The binder covers a surface of loops and neighbouring strands on a bacterial metal-binding protein of the CueP family.

Target sequence: MRAPLTISALGLALALALTGCSQPATEADGAAGAAPLASASSADVEALLAPFGLAGADGREVVDRLESDPGTRPLTVQASVREDHLVVGDGSTETALPLPDDLFYVSVAPYVRTTHDCFYHALGGCQGELPGEDVEVRITDGTGEVLVEQTVTTGANGFAGFWLPRGVQGGTVEMSAGGGTGSVPLSTTPGSPTCLTTLQLAPAR

Starting binder, a helical miniprotein of 81 residues: QDYLSPETLEELRRDLDEFYERIKDVEDREERLRRAAEYLRENPSVRERVKAFRESRNPAAFFRLEKRYQTAASLLLRALQ

Computed backbone of the complex, before any changes:
């Protein structure tokens, strides 16, 4: 027997009859539409970060520590990396933490078979295909100058992050691992993405 | 660095829903990006809302709540570049 569920109006202000059953409404979690997020206080930000040992940490430390956090995504904190600040929140409130004014954070998730579309890296939400992967990395600027040349291990989220100089145009990120080699264009100018999920590893020809 | 109004966020959500329907069955990344660029050209008001989103301090809520909004927003942001 199918009972009609009373679902609260999603903000459409539907008038409901007053004679309805006295069922307790179970509110569905999730989007009911785009609601404004409240600005978080300093204490609210510290409370969101405290489970990660990051109460009072600056934006750079939050980025570095959450990127390397071993927890399964999604984490309980949202942390979206923009070019000059980190948006920290819990889905109801959020605030911005400044990032270093001379550096641009780019996080890269190399993949073999599957990836996702990403522009702003979500430290607590983005998941790449290859967690714990040893990757040889070479990052160059638009003149071919080497900015990074090292072997790193991707985090539990499948990403490896890099603090780069601002103002790079026409650079390149190259990665090599057991799945092969790949490269993608790099920019760190205003309006550039902080998330690169398009670097496909393919066998050498 | 301002937050978008609730009305603007709701308009953007509808834009993202409509655009997602145009690319949800498109597996080729370059074709998805081409369609994003075309959508912005054909819909200047959407282009302006995506630009406002890029310049705002929110809306992380779109990315957390449903992957279709993350996918659509990411493609439109790439196309805006």
């Amino acid at each position: 027997m199918r009972a009609p569920l009373t679902i609260s109006a999603l903000g459409l202000a539907l008038a409901l009859a007053l004679t309805g059953c006295s069922q307790p409404a179970t509110e569905a979690d999730g989007a009911a539409g785009a609601a404004p997020l409240a600005s978080a206080s300093s204490a609210d930000v510290e409370a969101l970060l405290a489970p990660f040992g990051l109460a009072g940490a600056d934006g750079r430390e939050v980025v570095d520590r959450l990127e390397s956090d071993p927890g399964t995504r999604p984490l309980t904190v949202q942390a979206s990396v923009r070019e000059d600040h980190l948006v920290v929140g819990d889905g109801s409130t959020e605030t911005a933490l400044p990032l270093p004014d001379d550096l641009f954070y780019v996080s890269v998730a190399p993949y073999v078979r599957t990836t996702h579309d990403c522009f702003y890296h979500a430290l607590g939400g983005c998941q790449g295909e290859l967690p714990g992967e040893d990757v040889e990395v070479r990052i160059t600027d638009g003149t071919g100058e080497v900015l990074v040349e090292q072997t790193v291990t991707t985090g539990a989220n499948g990403f490896a992050g890099f603090w780069l100089p601002r103002g790079v145009q026409g650079g390149t990120v190259e990665m090599s691992a057991g799945g092969g080699t790949g490269s993608v264009p790099l920019s760190t100018t205003p309006g550039s993405p902080t998330c690169l999920t398009t670097l496909q590893l393919a066998p050498a020809r | 660095q301002d937050y978008l109004s609730p009305e603007t966020l709701e308009e953007l959500r509808r834009d993202l829903d409509e655009f997602y329907e145009r690319i949800k069955d498109v597996e080729d990344r370059e074709e998805r990006l081409r369609r994003a660029a075309e959508y912005l050209r054909e819909n200047p008001s959407v282009r302006e809302r995506v630009k406002a989103f890029r310049e705002s301090r929110n809306p992380a809520a779109f990315f957390r709540l449903e992957k279709r909004y993350q996918t659509a927003a990411s493609l439109l942001l790439r196309a805006l570049q």

At the outset, the binder's fifth helix lies along the target loop of Asp117, Cys118, Phe119 and Tyr120, and reaches target Pro193 and Cys195. Its second helix meets target Asp117 and Thr198, while the end of its third helix and the following loop hydrogen-bond to target Arg82.

All structures here are predictions, and every verdict on binding is computed from their interfaces, not measured. Each mutant is made from and compared with the best binder so far, called the template.

## Mutant 1: position 54

Changing arginine 54 to isoleucine is predicted to be severely damaging. Arg54, in helix 3, hydrogen-bonds to target Arg82 through its backbone, and the mutant cannot be placed reliably on the target. Isoleucine has the same backbone atoms, so the cause may be indirect, perhaps a branched side chain disturbing the end of the helix.

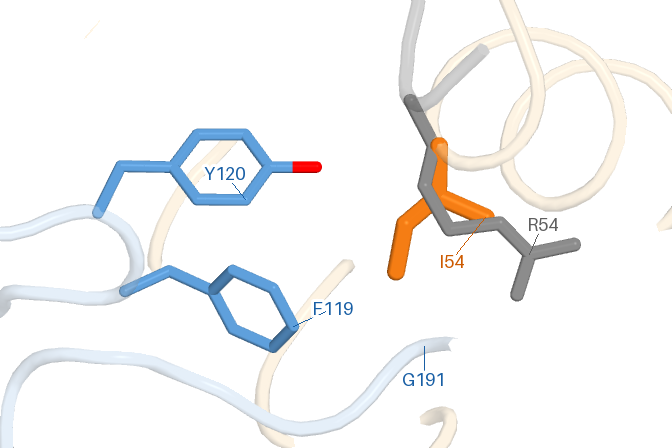
Arginine 54 to isoleucine with target Phe119, Tyr120 and Gly191; the old side chain is gray, the new one orange and the target's residues blue. Only one of the repeated predictions is pictured each time, with dashes for its possible hydrogen bonds; the discussion ignores those that don't recur across predictions.

## Mutant 2: positions 54, 65 and 77

With arginine 54 to valine, leucine 65 to valine and leucine 77 to methionine, the binder ranks far lower. No dependable complex emerges. Leu65 in helix 4 has no regular target partner, whereas Leu77 in helix 5 rests against target Phe119 and Tyr120. Valine branches like isoleucine, which casts suspicion on position 54 without isolating it.

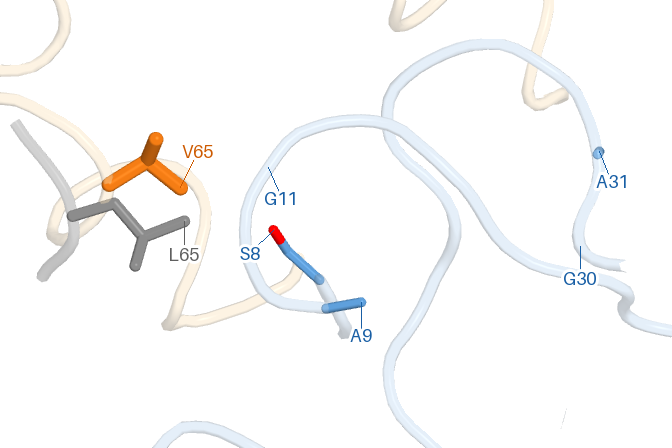
Leucine 65 to valine, with target Ser8, Ala9, Gly11, Gly30 and Ala31.

## Mutant 3: position 77

Leucine 77 to glutamine is predicted to diminish binding sharply. Leucine offers a nonpolar surface to the rings of target Phe119 and Tyr120, and with glutamine the binder's placement becomes uncertain. A polar amide is probably costly to bury against these aromatics.

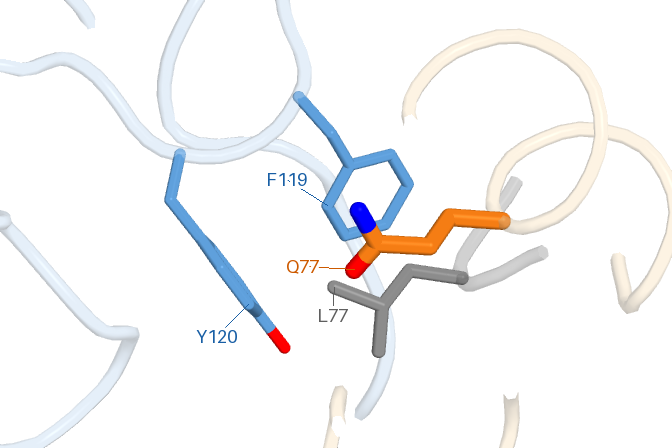
Leucine 77 to glutamine, with target Phe119 and Tyr120.

## Mutant 4: position 53

Phenylalanine 53 to tyrosine ranks better. Phe53, in helix 3, only grazes target Arg82 and Tyr120. In the mutant the binder repositions, and Tyr53 hydrogen-bonds to target Arg82. That bond uses the binder's backbone, so the added hydroxyl presumably helps indirectly, through how the helix sits. This mutant becomes the template.

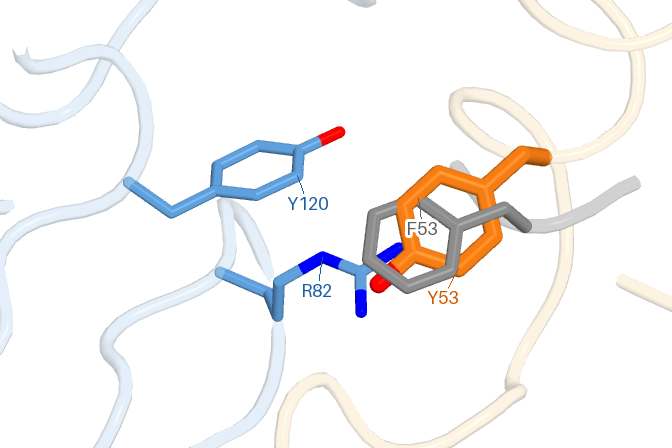
Phenylalanine 53 to tyrosine, with target Arg82 and Tyr120.

## Mutant 5: position 74

The mutant carrying serine 74 to tryptophan ranks much worse. Ser74, in helix 5, nestles against target Asp117 and Cys118 and hydrogen-bonds to the backbone of target Phe119. Tryptophan yields no trustworthy docking, probably because it removes the hydroxyl and forces a large ring into a close fit.

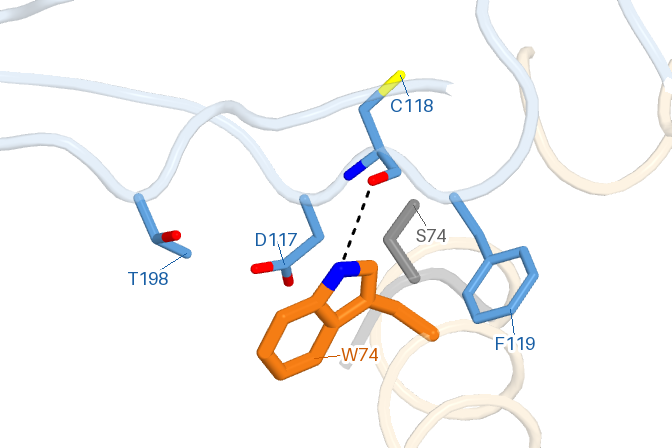
Serine 74 to tryptophan, with target Asp117, Cys118, Phe119 and Thr198.

## Mutant 6: positions 7, 75 and 77

Together, glutamate 7 to aspartate, leucine 75 to aspartate and leucine 77 to glutamine are predicted to be highly damaging. The binding geometry is left unresolved. Glu7 in helix 1 has no lasting target contact, but Leu75 leans on target Asp117, which could repel an aspartate. Gln77 may suffice to explain the result, given mutant 3.

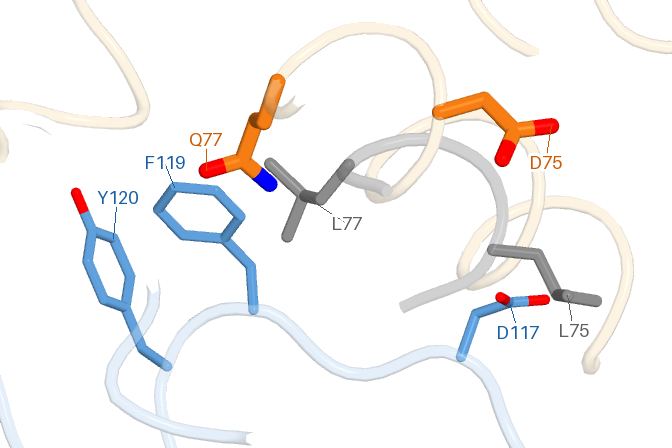
Leucine 77 to glutamine and leucine 75 to aspartate, with target Asp117, Phe119 and Tyr120.

## Mutant 7: positions 71, 75 and 77

Threonine 71 to aspartate, leucine 75 to isoleucine and leucine 77 to glutamine rank far below the template. Again no reliable arrangement appears. Thr71 and Leu75 both touch target Asp117 from helix 5, so Asp71 risks charge repulsion. With Gln77 also present, the milder isoleucine change cannot be judged.

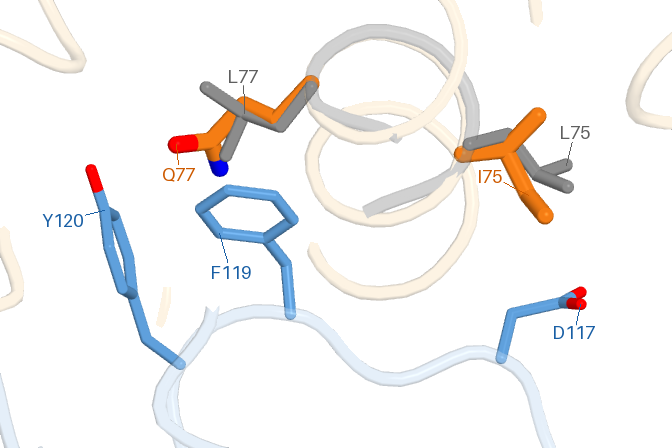
Leucine 77 to glutamine and leucine 75 to isoleucine, overlaid on the template's pose, with target Asp117, Phe119 and Tyr120.

## Mutant 8: position 57

Arginine 57 to lysine is predicted to be tolerated, ranking about level. In the loop after helix 3, Arg57 brushes target His85. Lysine keeps the positive charge and sits more firmly against that histidine, but the binder moves and Tyr53 loses its bond to target Arg82. The gain and loss may cancel, and the template is retained.

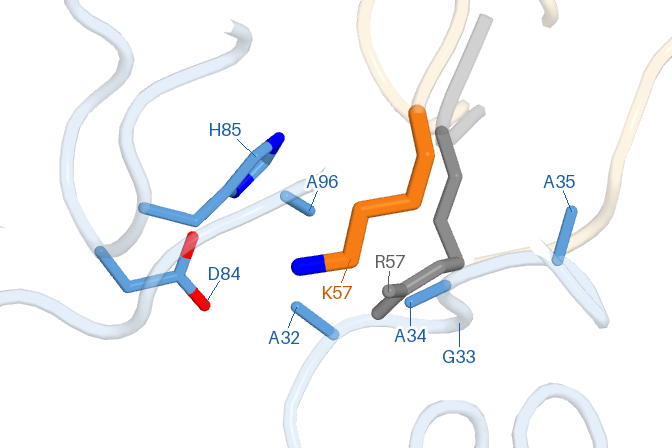
Arginine 57 to lysine, with the template overlaid on the new pose and target Asp84, His85 and Ala96 among the residues drawn.

## Mutant 9: positions 45, 61 and 78

Combining serine 45 to glycine, alanine 61 to serine and arginine 78 to tyrosine is predicted to boost binding. Position 45, in helix 3, stays out of the interface. In helix 4, position 61 trades a faint contact with target Glu94 for packing against target Gly33.

In helix 5, Arg78 has only a loose hold on the target in the current template. Tyr78 hydrogen-bonds to the backbones of target Cys118 and Cys195 and lies against target Cys118, Phe119 and Pro193. Binder Ser74 also gains packing with target Phe119. Tyrosine looks the likeliest contributor, though this mutant cannot separate the changes. All three enter the template.

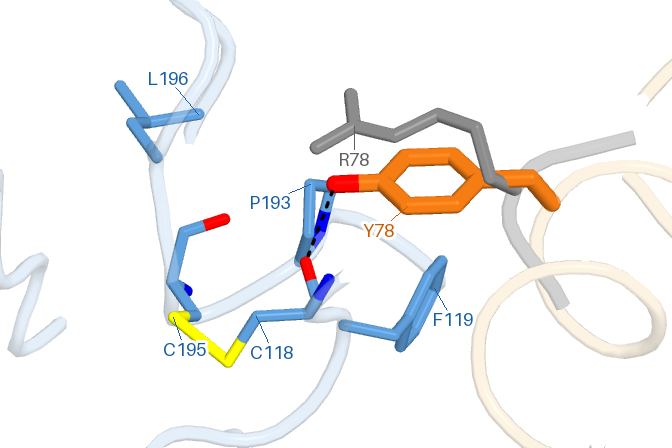
Arginine 78 to tyrosine, with target Cys118, Phe119, Pro193, Cys195 and Leu196.

## Mutant 10: position 78

Changing tyrosine 78 to arginine ranks lower. The binder resettles, and arginine still bonds to the backbones of target Cys118 and Cys195 and touches target Phe119, but packing with target Cys118 and Pro193 is lost. This isolates a benefit of tyrosine, probably because its flat ring fills the site while its hydroxyl supplies the bonding.

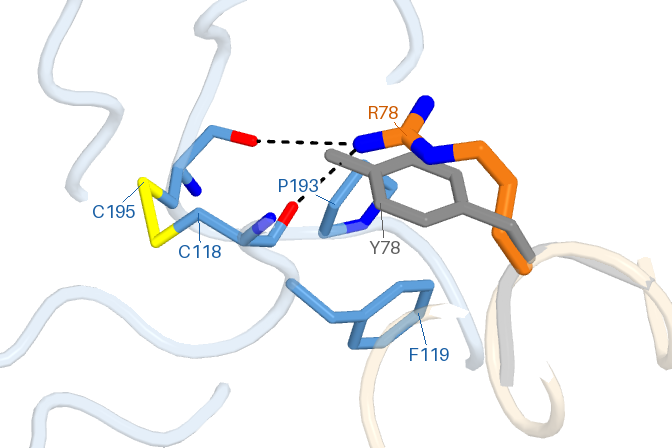
Tyrosine 78 to arginine, with the template overlaid on the new pose and target Cys118, Phe119, Pro193 and Cys195.

## Mutant 11: positions 32, 57 and 75

A steep drop in predicted binding follows arginine 32 to glutamate, arginine 57 to phenylalanine and leucine 75 to lysine. Reversing the charge at position 32, in helix 2, removes a salt bridge to target Asp117. Lys75 forms its own bridge there, and Phe57 rests on target His85 and Ala96. However, the binder is displaced: Ser74 lets go of target Phe119, and Leu77 of target Tyr120. The new contacts apparently cannot make up for these losses.

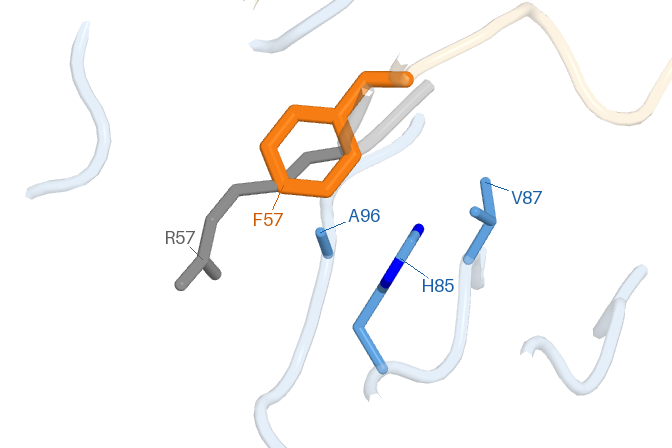
Arginine 57 to phenylalanine, with target His85, Val87 and Ala96.

## Mutant 12: positions 53, 60 and 78

Tyrosine 53 to phenylalanine, alanine 60 to leucine and tyrosine 78 to arginine together rank much lower. As the binder moves, position 53 loses its backbone bond to target Arg82, and position 60, in helix 4, loses one to target Glu94. Arg78 keeps its hydrogen bonds and touches target Pro193, but no longer lies against target Cys118 or Phe119. Both tyrosines were favored individually, so the cost of Leu60 itself is unclear.

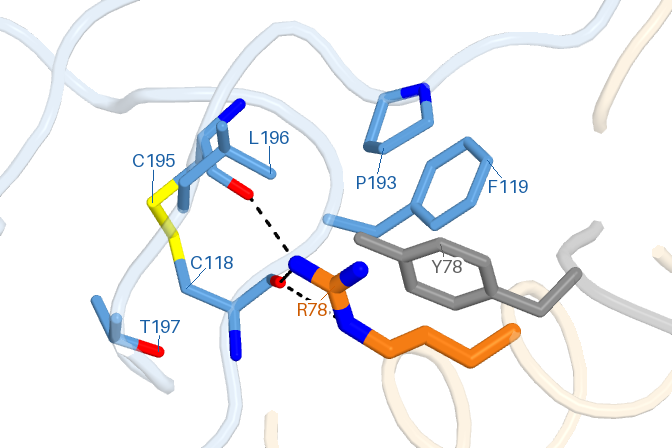
Tyrosine 78 to arginine, with target Cys118, Phe119, Pro193 and Cys195 to Thr197.

## Mutant 13: positions 29, 71 and 75

The binder ranks far worse with arginine 29 to glutamate, threonine 71 to tyrosine and leucine 75 to aspartate. It finds no convincing position on the target. All three original residues meet target Asp117, with Arg29 of helix 2 forming a salt bridge and also touching target Thr198. Added acids and a bulky ring around that aspartate plausibly bring both repulsion and crowding.

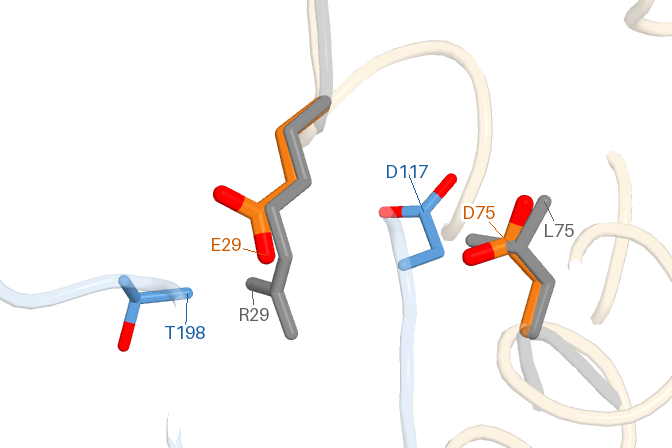
Arginine 29 to glutamate and leucine 75 to aspartate, overlaid on the template's pose, with target Asp117 and Thr198.

## Mutant 14: positions 53, 57 and 77

Tyrosine 53 to arginine, arginine 57 to glutamine and leucine 77 to phenylalanine are predicted to diminish binding greatly. In the altered complex, Arg53 brings a positive charge near target Arg82 in place of a hydrogen bond, and Gln57 drifts out of contact. Phe77 still meets target Phe119 and Tyr120, leaving repulsion at position 53 the most visible suspect.

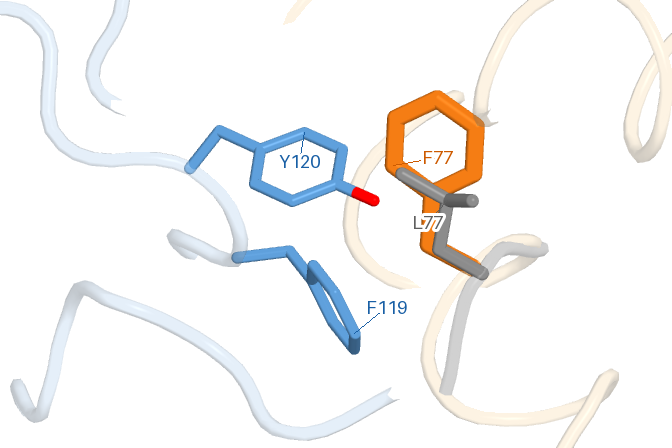
Leucine 77 to phenylalanine, with target Phe119 and Tyr120.

## Mutant 15: positions 10, 63 and 81

Glutamate 10 to phenylalanine, phenylalanine 63 to arginine and glutamine 81 to leucine prove very damaging in the prediction. Positions 10 and 63, in helices 1 and 4, lose faint contacts with target Ala31 and Ser80. At the binder's C-terminus, Leu81 still touches target Phe119 but lacks the amide that bonded to the backbone of target Gly191. The binder shifts, its Gln1 bonding to target Asp84 and its Ser74 losing packing with target Phe119. These modest differences do not clearly explain so large a fall.

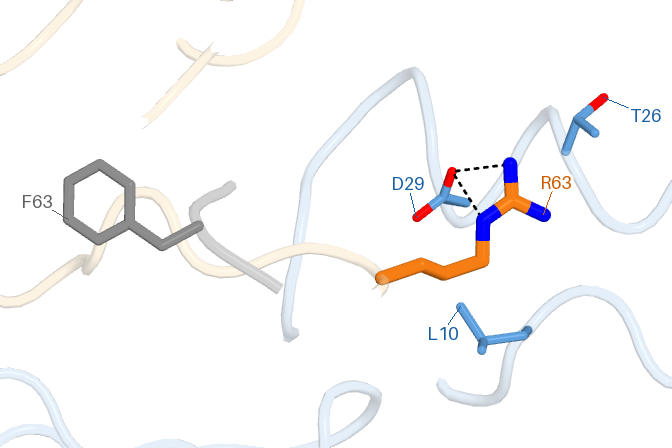
Phenylalanine 63 to arginine, with the template overlaid on the new pose and target Leu10, Thr26 and Asp29.

## Mutant 16: position 3

Tyrosine 3 to phenylalanine leaves the ranking essentially unchanged. With some movement of the binder, this ring near its N-terminus swaps target Pro36 for target Glu94, and binder Pro59 comes against target Val87. The hydroxyl seems dispensable, but the template keeps Tyr3.

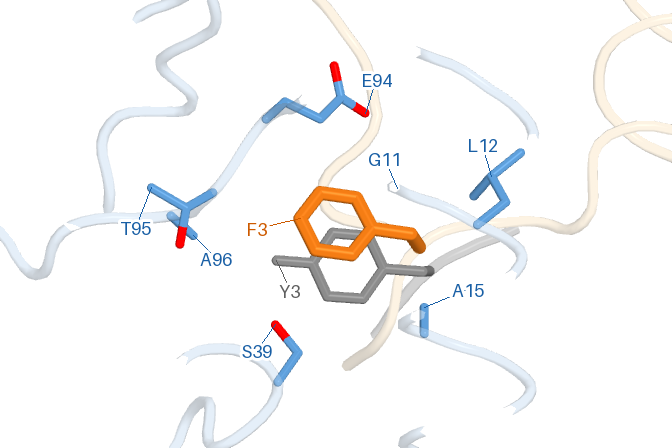
Tyrosine 3 to phenylalanine, with the template overlaid on the new pose and target Glu94, Thr95 and Ala96 among the residues drawn.

## Mutant 17: positions 10, 29 and 64

Glutamate 10 to methionine, arginine 29 to glutamate and arginine 64 to glutamate give a far lower rank. Met10 finds no partner. In a shifted complex, position 64 in helix 4 exchanges packing against target Gln78 for a hydrogen bond to target Ser80, and the backbone of Ser61 bonds to target Glu94. Glu29, however, faces target Asp117 with the same charge, and turning that salt bridge into repulsion may outweigh the new bonds.

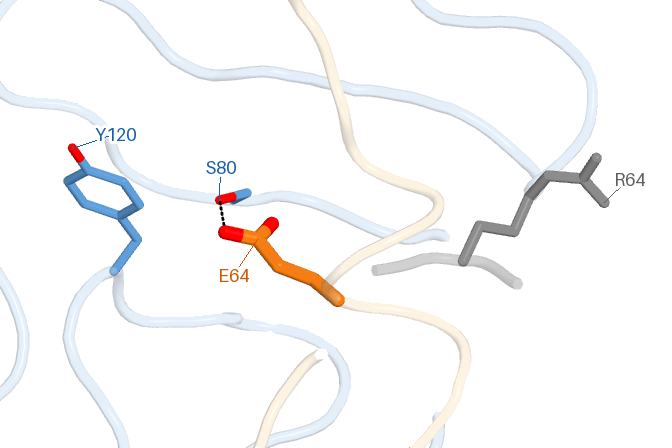
Arginine 64 to glutamate, with the template overlaid on the new pose and target Ser80 and Tyr120.

## Mutant 18: positions 10, 57 and 74

Predicted binding is much diminished by glutamate 10 to glutamine, arginine 57 to alanine and serine 74 to aspartate. Positions 10 and 57 touch the target only lightly before and after. As the binder readjusts, Asp74 stays against target Cys118 and Phe119 but loses serine's backbone partner at target Phe119 and its contact with target Asp117. A carboxylate cannot donate a hydrogen bond as serine can, and may be repelled by the neighbouring acid.

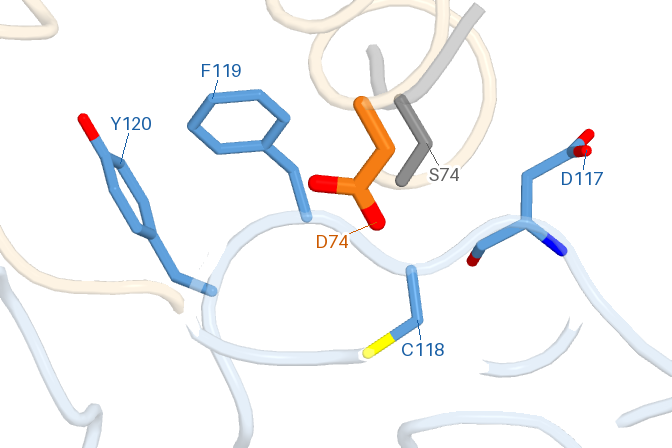
Serine 74 to aspartate, with target Asp117, Cys118, Phe119 and Tyr120.

## The resulting binder

The best design is mutant 9, which carries phenylalanine 53 to tyrosine, serine 45 to glycine, alanine 61 to serine and arginine 78 to tyrosine. It ranks far higher than the starting binder, and its interface is predicted with confidence.

Final sequence: QDYLSPETLEELRRDLDEFYERIKDVEDREERLRRAAEYLRENPGVRERVKAYRESRNPASFFRLEKRYQTAASLLLYALQ

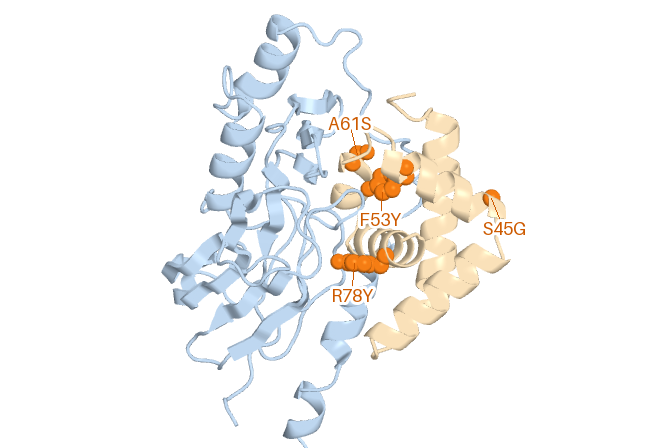
The final complex, with the target pale blue, the binder pale orange and the side chains that differ from the start as orange spheres.

## What this target wants

The predictions favor a close fit between binder helix 5 and the target loop from Asp117 to Tyr120. That means a small hydroxyl-bearing serine at 74, a nonpolar leucine at 77 against the target's aromatic rings, and a tyrosine at 78 that combines packing with hydrogen bonds to the target backbone. Gln81 extends this contact to target Gly191. Arginines at 29 and 32 complement target Asp117, although their support comes only from combined changes.

Around target Arg82, the predictions favor Tyr53 and Arg54, which join binder Ser56 and Asn58 in presenting backbone groups for hydrogen bonding. There is some latitude at position 57 for lysine and at position 3 for phenylalanine.

The clearest things to avoid are tryptophan at 74, glutamine at 77 and isoleucine at 54. Less certainly, the predictions also disfavor acids facing target Asp117 and a positive charge at 53 beside target Arg82.